Biochemist: The target is UPF0235 protein OQ273_21240 from Hoeflea prorocentri: MVLNVRLTPGASVDDLPGIESGADGRSYLKARVRSVAEKGKANMALITLLSKRTGLAKSSIHIRSGGKSRLKTVFLACAAGRMKDILARLENRS

The starting antibody Fv is: VH: QVQLKESGPGLVAPSQSLSITCTVSGFSDTYYADHWVRQPPGKGLEWLGVIVGRLAQLYNSALMSRVSISKDNSKSQVFLKMKSLQTDDTAMYYCARGPIPTPDDPSNDLYWGQGTSVTVSS VL: QAVVTQESALTTSPGETVTLTCRSSTGAVTEDNYANWVQEKPDHLFTGLIGGTSIRTPGVPARFSGSLIGDKAALTITGAQTEDEAIYFCALEYDFRLVFGGGTKLTVL

The predicted pose of the binder on its target:
Amino acid sequence: MVLNVRLTPGASVDDLPGIESGADGRSYLKARVRSVAEKGKANMALITLLSKRTGLAKSSIHIRSGGKSRLKTVFLACAAGRMKDILARLENRS
Amino acid sequence: QVQLKESGPGLVAPSQSLSITCTVSGFSDTYYADHWVRQPPGKGLEWLGVIVGRLAQLYNSALMSRVSISKDNSKSQVFLKMKSLQTDDTAMYYCARGPIPTPDDPSNDLYWGQGTSVTVSS
Amino acid sequence: QAVVTQESALTTSPGETVTLTCRSSTGAVTEDNYANWVQEKPDHLFTGLIGGTSIRTPGVPARFSGSLIGDKAALTITGAQTEDEAIYFCALEYDFRLVFGGGTKLTVL
């Protein structure tokens, strides 16, 4: 499962505040993390946040593109039977 | 009772962009897979992409640089955007919606719109 | 990329049982491919019949059934009607990606 994520590092909270449309016509999951954007700390905080919210192991969560960008493509390695539940967990916070 | 209706521009000049809106009604849930499919004249079906729920988006790998899918559940609308159209993008364009399958409920049967004709011509 | 293959054409008669098949180039079709069947009638009217291999869309006549037979997905029409003359597409799902077959034209004579 592939997600588009807009990451805000250095925030006052670790959360998933909602979903927004980008100018490209695609949907983005907003993510805020306390960690600063340096030496991959924000990326690791994003993986931790997604792991806690989805119940997936961190090893199942991969940043495919945008490693240094605030716009990320994130791959979630999950069984097909988990996808509806995972999407519901990610979408319910908006 | 369930309905899907596509609304698009009909005629598009080469190199221009396409926007199609699918308006859906009669569904009781918001967690669906919303597909876009096209059929060029005299040919079979070509899958363009899907949005699953509001978040997961997948595209035909041959087209993924040109195709974007989004939706607005508050308006009951699903959107297709394509850029850099050429004459071989001439087709009937369809939205199709189905449930998100699970092992406990493996249904993914699709409800189809009537389609909208898009012609790419100078 | 998976290639999904169907019979190009089949002929049946009213009241007969006919089975359409759907094969994957990547191996056996399983329940994890959520085989999907769609009917096309003139003029470009698409009606969903089956999803998840065997689950009929509400309102689809009971004569349509879906199954796995050997390594293929199958659509069986038990007691074909003249109105069943149509093109039938299957689709197989791979990580939410749909791959359509080329379609089977069913003639009912």
């Amino acid at each position: 499962m592939v997600l588009n994520v807009r990451l805000t590092p250095g925030a006052s909270v670790d959360d998933l505040p909602g979903i927004e449309s980008g100018a490209d016509g695609r949907s983005y999951l907003k993510a805020r993390v306390r960690s600063v954007a340096e030496k991959g700390k924000a990326n690791m905080a994003l993986i931790t946040l997604l792991s806690k919210r989805t119940g997936l192991a961190k090893s199942s969560i991969h940043i495919r593109s945008g490693g240094k960008s605030r716009l990320k493509t994130v791959f979630l390695a999950c069984a097909a039977g988990r996808m509806k539940d995972i999407l519901a967990r990610l979408e319910n916070r908006s | 009772q369930v309905q899907l209706k596509e609304s698009g521009p009909g005629l598009v000049a080469p190199s221009q962009s396409l926007s199609i809106t699918c308006t859906v009604s009669g569904f009781s849930d918001t967690y669906y897979a919303d597909h876009w499919v096209r059929q060029p004249p005299g040919k079979g079906l070509e899958w363009l992409g899907v949005i699953v729920g509001r978040l997961a988006q997948l595209y035909n790998s041959a087209l993924m640089s040109r195709v974007s899918i989004s939706k607005d559940n508050s308006k009951s609308q699903v959107f297709l955007k394509m850029k850099s159209l050429q004459t071989d993008d001439t087709a009937m364009y369809y939205c199709a919606r189905g449930p998100i399958p699970t092992p406990d409920d493996p249904s993914n049967d699709l409800y189809w719109g009537q389609g909208t004709s898009v012609t790419v011509s100078s | 990329q998976a290639v999904v293959t169907q019979e190009s054409a089949l002929t049946t008669s009213p009241g007969e049982t006919v089975t359409l098949t759907c094969r994957s180039s990547t191996g056996a079709v399983t329940e994890d491919n959520y085989a999907n069947w769609v009917q096309e009638k003139p003029d470009h009217l698409f009606t969903g019949l089956i999803g998840g291999t065997s689950i009929r869309t509400p309102g689809v006549p009971a004569r349509f059934s879906g199954s796995l037979i050997g390594d293929k997905a199958a659509l069986t029409i038990t007691g074909a009607q003249t109105e069943d003359e149509a093109i039938y597409f299957c689709a197989l799902e791979y990580d939410f990606r749909l791959v359509f077959g080329g379609g089977t034209k069913l003639t009912v004579l």

Structural biologist: Every structure and binding outcome here is computed, not measured.

Biochemist: Numbering sequentially along each chain, with H: for heavy and L: for light, which way does N to S at position H:108 shift affinity?

Structural biologist: H:N108, in CDR-H3, has no stable target contact. Neither way; predicted affinity is unchanged. Serine makes no contact either, and the starting design remains the baseline.

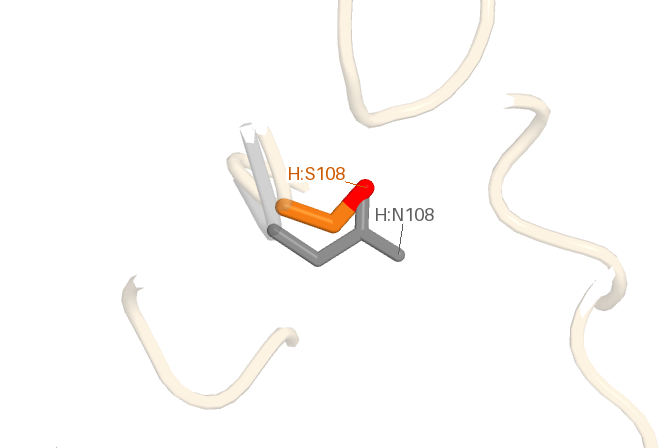
N to S at H:108, old side chain gray and new orange; target residues, blue in other close-ups, are too distant to appear. These views use one predicted model apiece and draw its polar contacts as dashes; the description keeps to bonds found in a majority of the models.

Biochemist: Is T to S at position H:102 a gain-of-binding mutation?

Structural biologist: This CDR-H3 threonine also lacks a lasting contact. No, modelled binding is neutral. Serine finds no partner, so the methyl group seems unimportant here. The baseline stands.

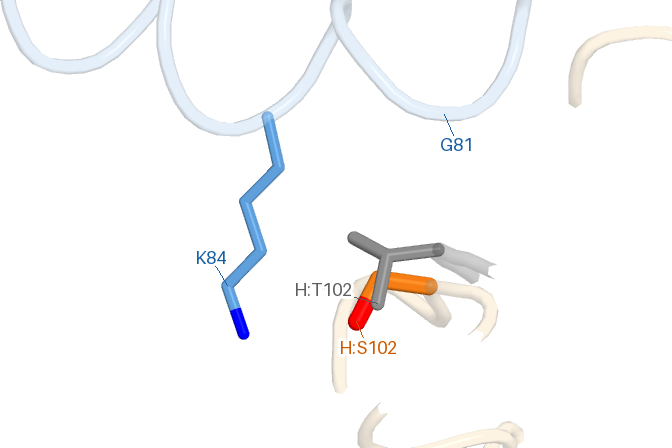
T to S at H:102, with target G81 and K84.

Biochemist: Would E to K at position L:93 mature affinity?

Structural biologist: L:E93, in CDR-L3, doesn't consistently touch the target. Yes, predicted affinity improves, and this mutant becomes the baseline. Lysine makes no steady contact either, but H:Y31 now meets target K84, H:V52 target M83, and L:F96 target A80. The charge reversal may act indirectly, by changing how the loops settle.

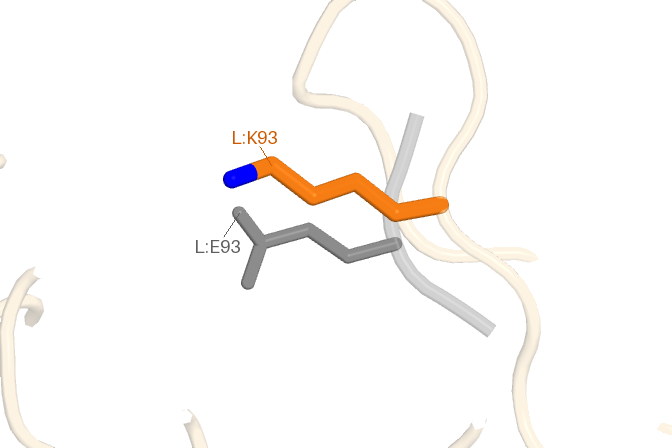
E to K at L:93, with no target residue near enough to draw.

Biochemist: Is Q to L at position H:57 worth it?

Structural biologist: In CDR-H2, H:Q57 hydrogen-bonds to target N4 and the backbones of V2 and S27. Not for binding; no change is expected. Leucine keeps only the backbone-to-backbone bond with V2, suggesting the amide's bonds are dispensable. Glutamine stays.

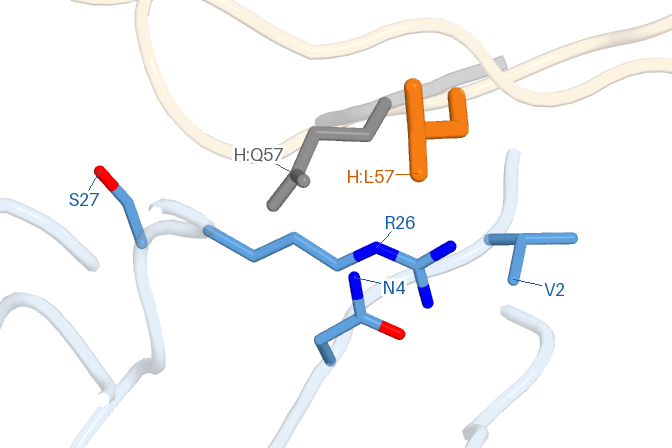
Q to L at H:57, with target V2, N4, R26 and S27.

Biochemist: Predict how D to Y at position H:29 shifts affinity.

Structural biologist: H:D29, in CDR-H1, forms a salt bridge with target K84. Downward; predicted affinity drops, so aspartate stays. Tyrosine has no stable partner, while H:Y31 loses target E91 and L:F96 loses target A80. The cost may reflect that wider disturbance as well as the missing charge.

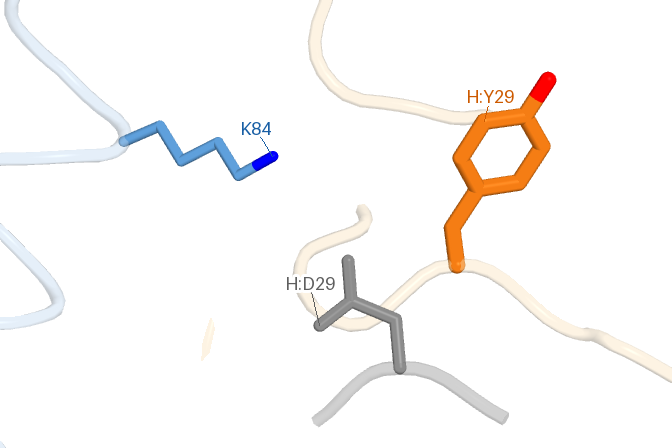
D to Y at H:29, with target K84.

Biochemist: Do R to K at position H:54 and L to G at position H:58 make a gain-of-binding mutant?

Structural biologist: Both are in CDR-H2. H:R54 rests against target I19 and E91, with hydrogen bonds and a salt bridge to E91; H:L58 grazes target V2. No, the pair loses binding in the model and is dropped. Lysine keeps the packing and a backbone hydrogen bond but not the bridge. Glycine loses V2 and may loosen the loop. Either could be responsible.

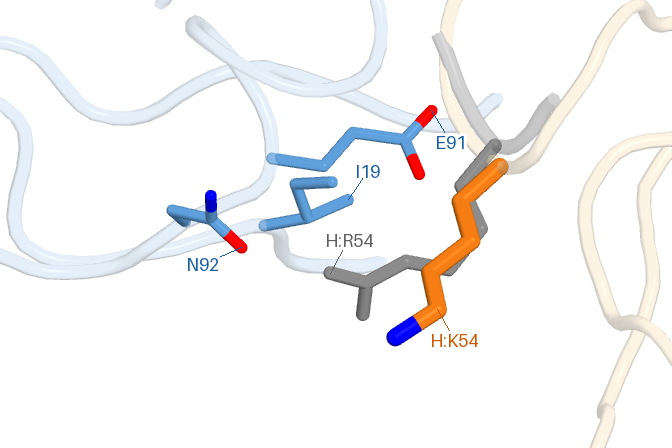
R to K at H:54, with target I19, E91 and N92.

Biochemist: Is L to M at position H:55 affinity-maturing?

Structural biologist: H:L55 nestles among target I19, L29, L90 and E91. No, it erodes predicted affinity, and leucine stays. Methionine keeps those neighbours and adds target L3, so contacts alone don't explain it. Perhaps branched leucine fits this largely hydrophobic pocket better than a more flexible chain.

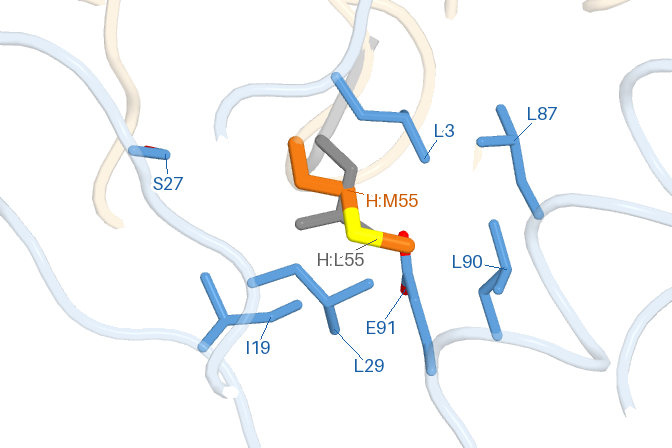
L to M at H:55, with target L3, I19, L29, L90 and E91.

Biochemist: What about G to I at position H:53? Worth it?

Structural biologist: H:G53 only brushes target L87 and E91. Probably not; binding is predicted to fall, so glycine stays. Isoleucine presses on both, but H:D29, H:Y31 and H:Q57 lose their links to target K84, E91 and N4, respectively. A side chain here may push the loops out of position.

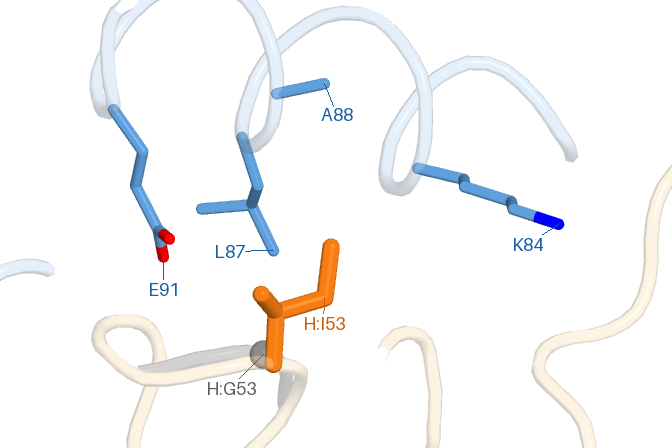
G to I at H:53, with target K84, L87, A88 and E91.

Biochemist: Which way does G to T at position H:53 move affinity?

Structural biologist: Again, glycine lies just within reach of target L87 and E91. Sharply downward, by prediction. The mutant has no reliable bound arrangement from which to read contacts, and is set aside. Threonine is smaller than isoleucine, so backbone geometry or polarity may matter besides bulk.

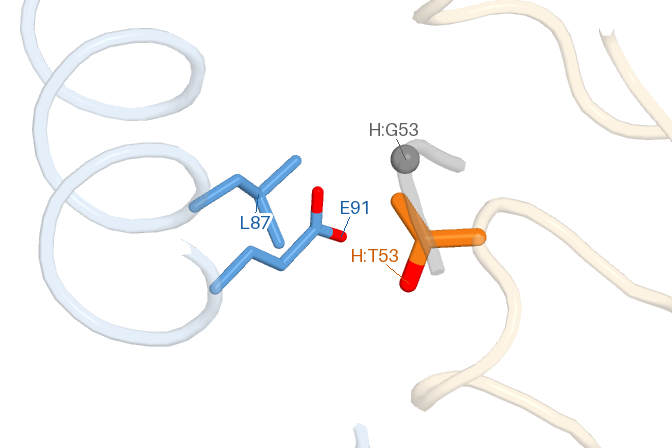
G to T at H:53, with target L87 and E91.

Biochemist: Does G to D at position H:53, with L to A at position H:55, gain binding?

Structural biologist: The glycine skims target L87 and E91; the leucine contacts I19, L29, L90 and E91. No, a large loss is predicted, and neither is kept. The model cannot place this mutant with confidence. Aspartate might repel target E91 and alanine might underfill the pocket, but their effects can't be separated.

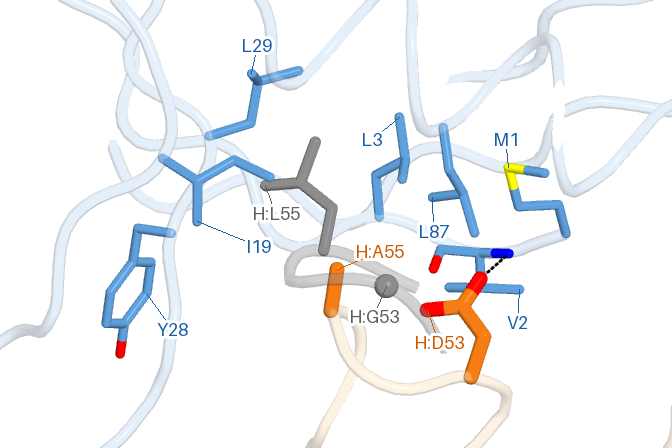
L to A at H:55 and G to D at H:53, with target residues including I19, L29 and L87.

Biochemist: Would Y to W at position H:31 count as affinity maturation?

Structural biologist: H:Y31, in CDR-H1, lies along the target helix at K84, A88 and E91. No, computed affinity stays flat. Tryptophan adds target L87, but the H:D29 salt bridge disappears, among other shifts. Gains and losses may cancel, and the baseline holds.

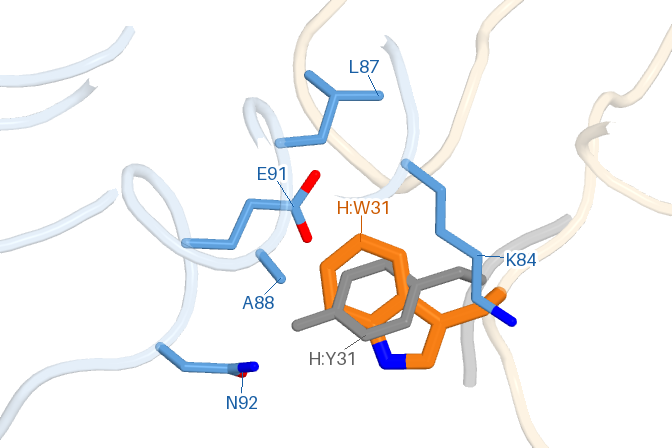
Y to W at H:31, with target K84, L87, A88 and E91.

Biochemist: Are Y to L at position H:31 and P to E at position H:103 worth making together?

Structural biologist: The tyrosine touches target K84, A88 and E91, and the CDR-H3 proline sits on target G81. Probably, yes. A gain in binding is predicted, and both join the baseline. Leucine keeps K84 and A88, while glutamate hardly reaches G81. H:A56 picks up target L87, and the H:D29 bridge is lost. The helix may sit more comfortably, though neither mutation can be credited alone.

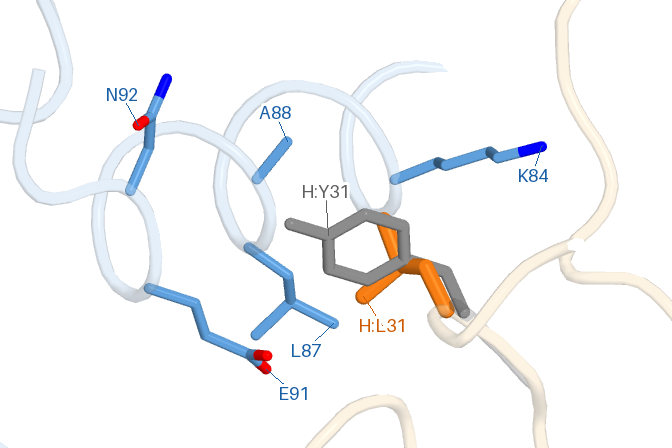
Y to L at H:31, with target K84, L87, A88 and E91.

Biochemist: In which direction does D to E at position H:29 take affinity?

Structural biologist: H:D29 now makes only glancing contact with target K84. Neither; affinity is expected to hold. The longer glutamate restores the salt bridge, which suggests that bridge is worth little in this baseline. Aspartate remains.

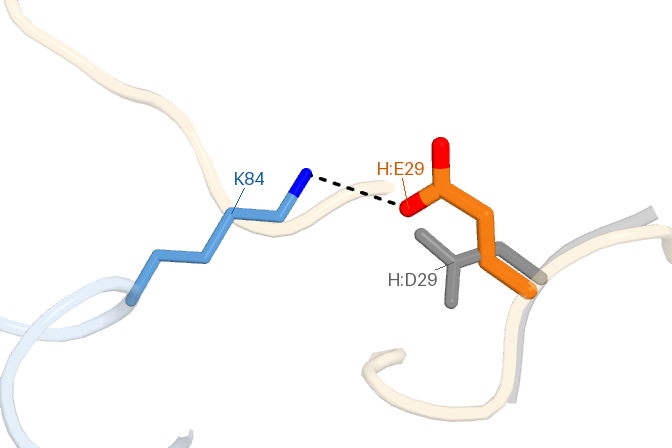
D to E at H:29, with target K84.

Biochemist: Should R to Q at position H:54, plus L to W at position H:55, be considered a gain-of-binding mutant?

Structural biologist: Both residues touch target I19 and E91, and leucine also meets L29 and L90. No, modelled binding falls steeply, so the baseline stands. Glutamine hydrogen-bonds to E91 but loses I19. Tryptophan adds target L3 and L87, while framework H:S68 lets go of target D24 and G25. The indole may overfill the pocket, although glutamine could contribute too.

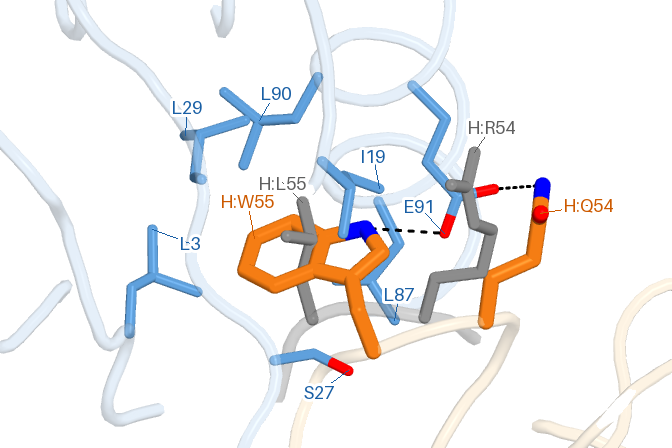
L to W at H:55 and R to Q at H:54, with target L3, I19, L29, L87, L90 and E91.

Biochemist: Does A to V at position H:56 mature affinity?

Structural biologist: H:A56, in CDR-H2, sits against target M1 and L87. Yes, predicted affinity rises greatly, making this the baseline. Valine has the same partners, and its extra methyl groups probably fill the hydrophobic space more snugly. Nearby, H:L55 reaches target L87, and H:R54 and H:Q57 gain hydrogen bonds to target S27 and G25. H:Y59, H:M64 and H:V67 release target R26.

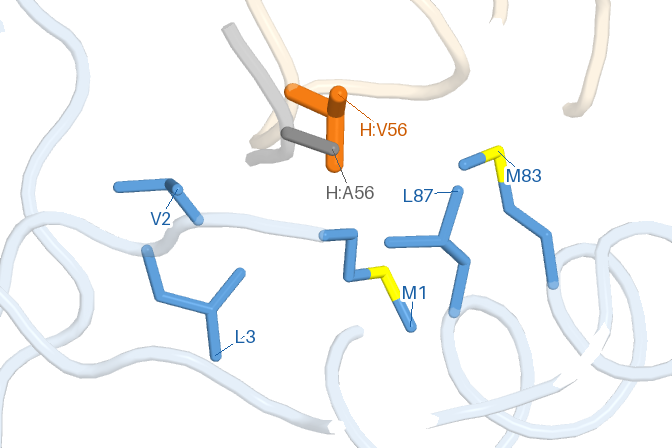
A to V at H:56, with target M1, V2, L3, M83 and L87.

Biochemist: Would I to W at position H:100 be worthwhile?

Structural biologist: H:I100, in CDR-H3, leans on target K84. Probably not; binding is predicted to fall a long way, and isoleucine stays. Tryptophan spreads onto target M83 and L87 as well, but H:V52 loses L87 and H:Q57 loses its bond to target G25. The large ring may dislodge CDR-H2.

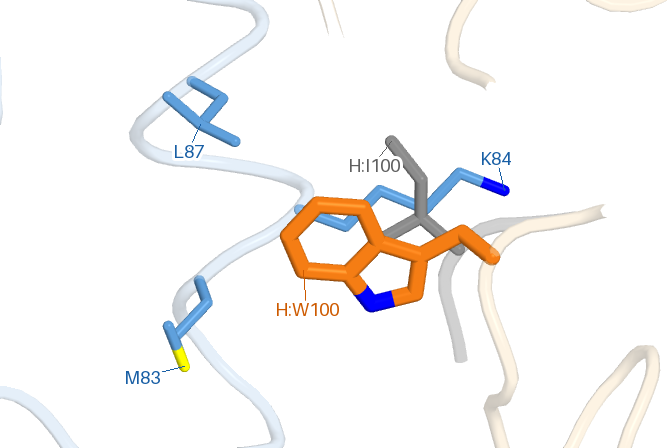
I to W at H:100, with target M83, K84 and L87.

Biochemist: Predict the affinity shift for R to K at position H:54 with I to V at position H:100.

Structural biologist: Arginine contacts target I19 and E91, its backbone bonding to S27 and E91; isoleucine touches target K84. Downward; computed affinity drops, and neither is kept. Both replacements preserve those interactions, so the contacts offer no clear explanation and don't single out either mutation.

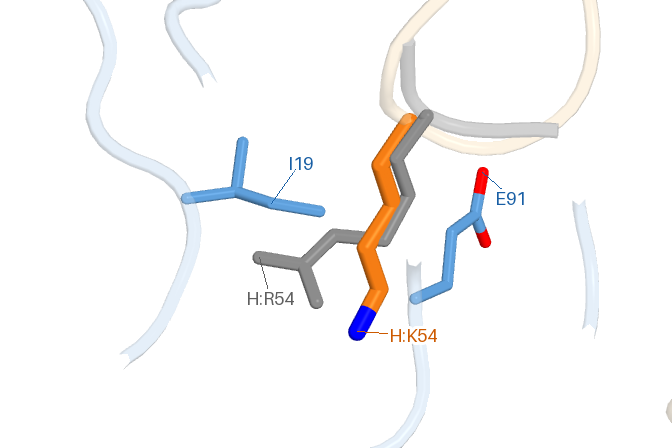
R to K at H:54, with target I19 and E91.

Biochemist: Is R to Y at position H:54 a gain-of-binding mutation?

Structural biologist: Arginine starts with the same target partners, I19, S27 and E91. No, predicted binding is neutral, so arginine stays. Tyrosine reproduces the packing and backbone bonds, suggesting positive charge isn't essential here.

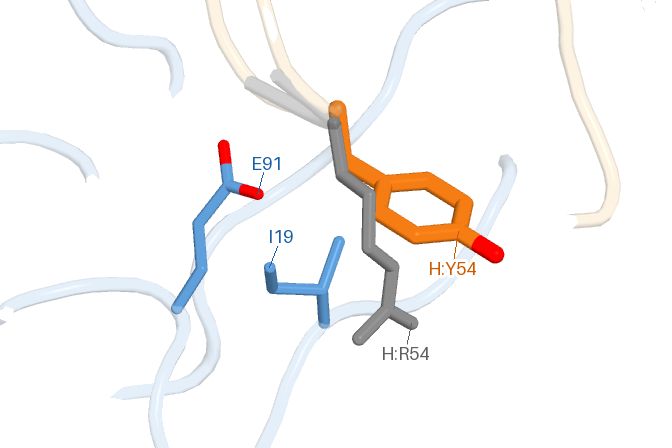
R to Y at H:54, with target I19 and E91.

Biochemist: Which design comes out best overall?

Structural biologist: The one carrying E to K at L:93, Y to L at H:31, P to E at H:103 and A to V at H:56. Its predicted binding is far better than at the start, and its interface is confidently modelled.

Its sequence is: VH: QVQLKESGPGLVAPSQSLSITCTVSGFSDTLYADHWVRQPPGKGLEWLGVIVGRLVQLYNSALMSRVSISKDNSKSQVFLKMKSLQTDDTAMYYCARGPIPTEDDPSNDLYWGQGTSVTVSS VL: QAVVTQESALTTSPGETVTLTCRSSTGAVTEDNYANWVQEKPDHLFTGLIGGTSIRTPGVPARFSGSLIGDKAALTITGAQTEDEAIYFCALKYDFRLVFGGGTKLTVL

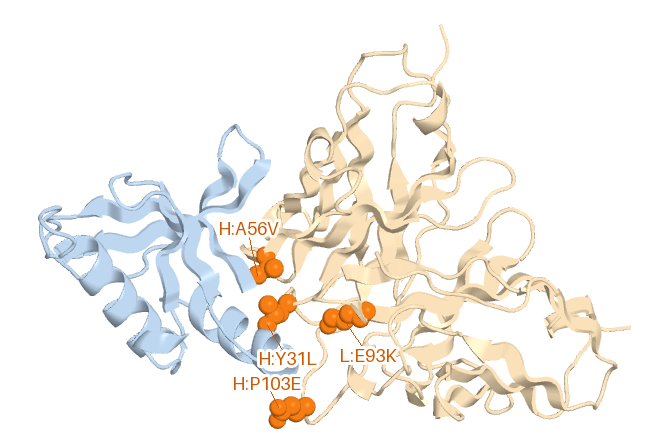
The whole final complex, target pale blue and binder pale orange, with side chains that differ from the start as orange spheres.

Biochemist: So what does this target want from a binder?

Structural biologist: The predictions favor a closely fitted CDR-H2 on the hydrophobic surface where the target's strands meet its helix. That means leucine at H:55 against target I19, L29, L87 and L90, valine at H:56 against M1 and L87, and glycine at H:53, with H:V52 also covering L87. H:54 accepts arginine or tyrosine against target I19 while its backbone bonds to S27 and E91.

Along the helix, they favor medium-sized aliphatic side chains: isoleucine at H:100 on target K84, and leucine at H:31 on K84 and A88, the latter seen only together with glutamate at H:103. L:F96 covers target A80 and M83, and lysine at L:93 seems to help indirectly.

They argue against side chains at H:53, methionine or drastic size changes at H:55, tryptophan at H:100 and tyrosine at H:29. Lysine at H:54 is doubtful, though it appears only in double mutants. Extra contacts or a restored salt bridge need not improve predicted binding; the largest gain comes from slightly enlarging a hydrophobic residue that is already well placed.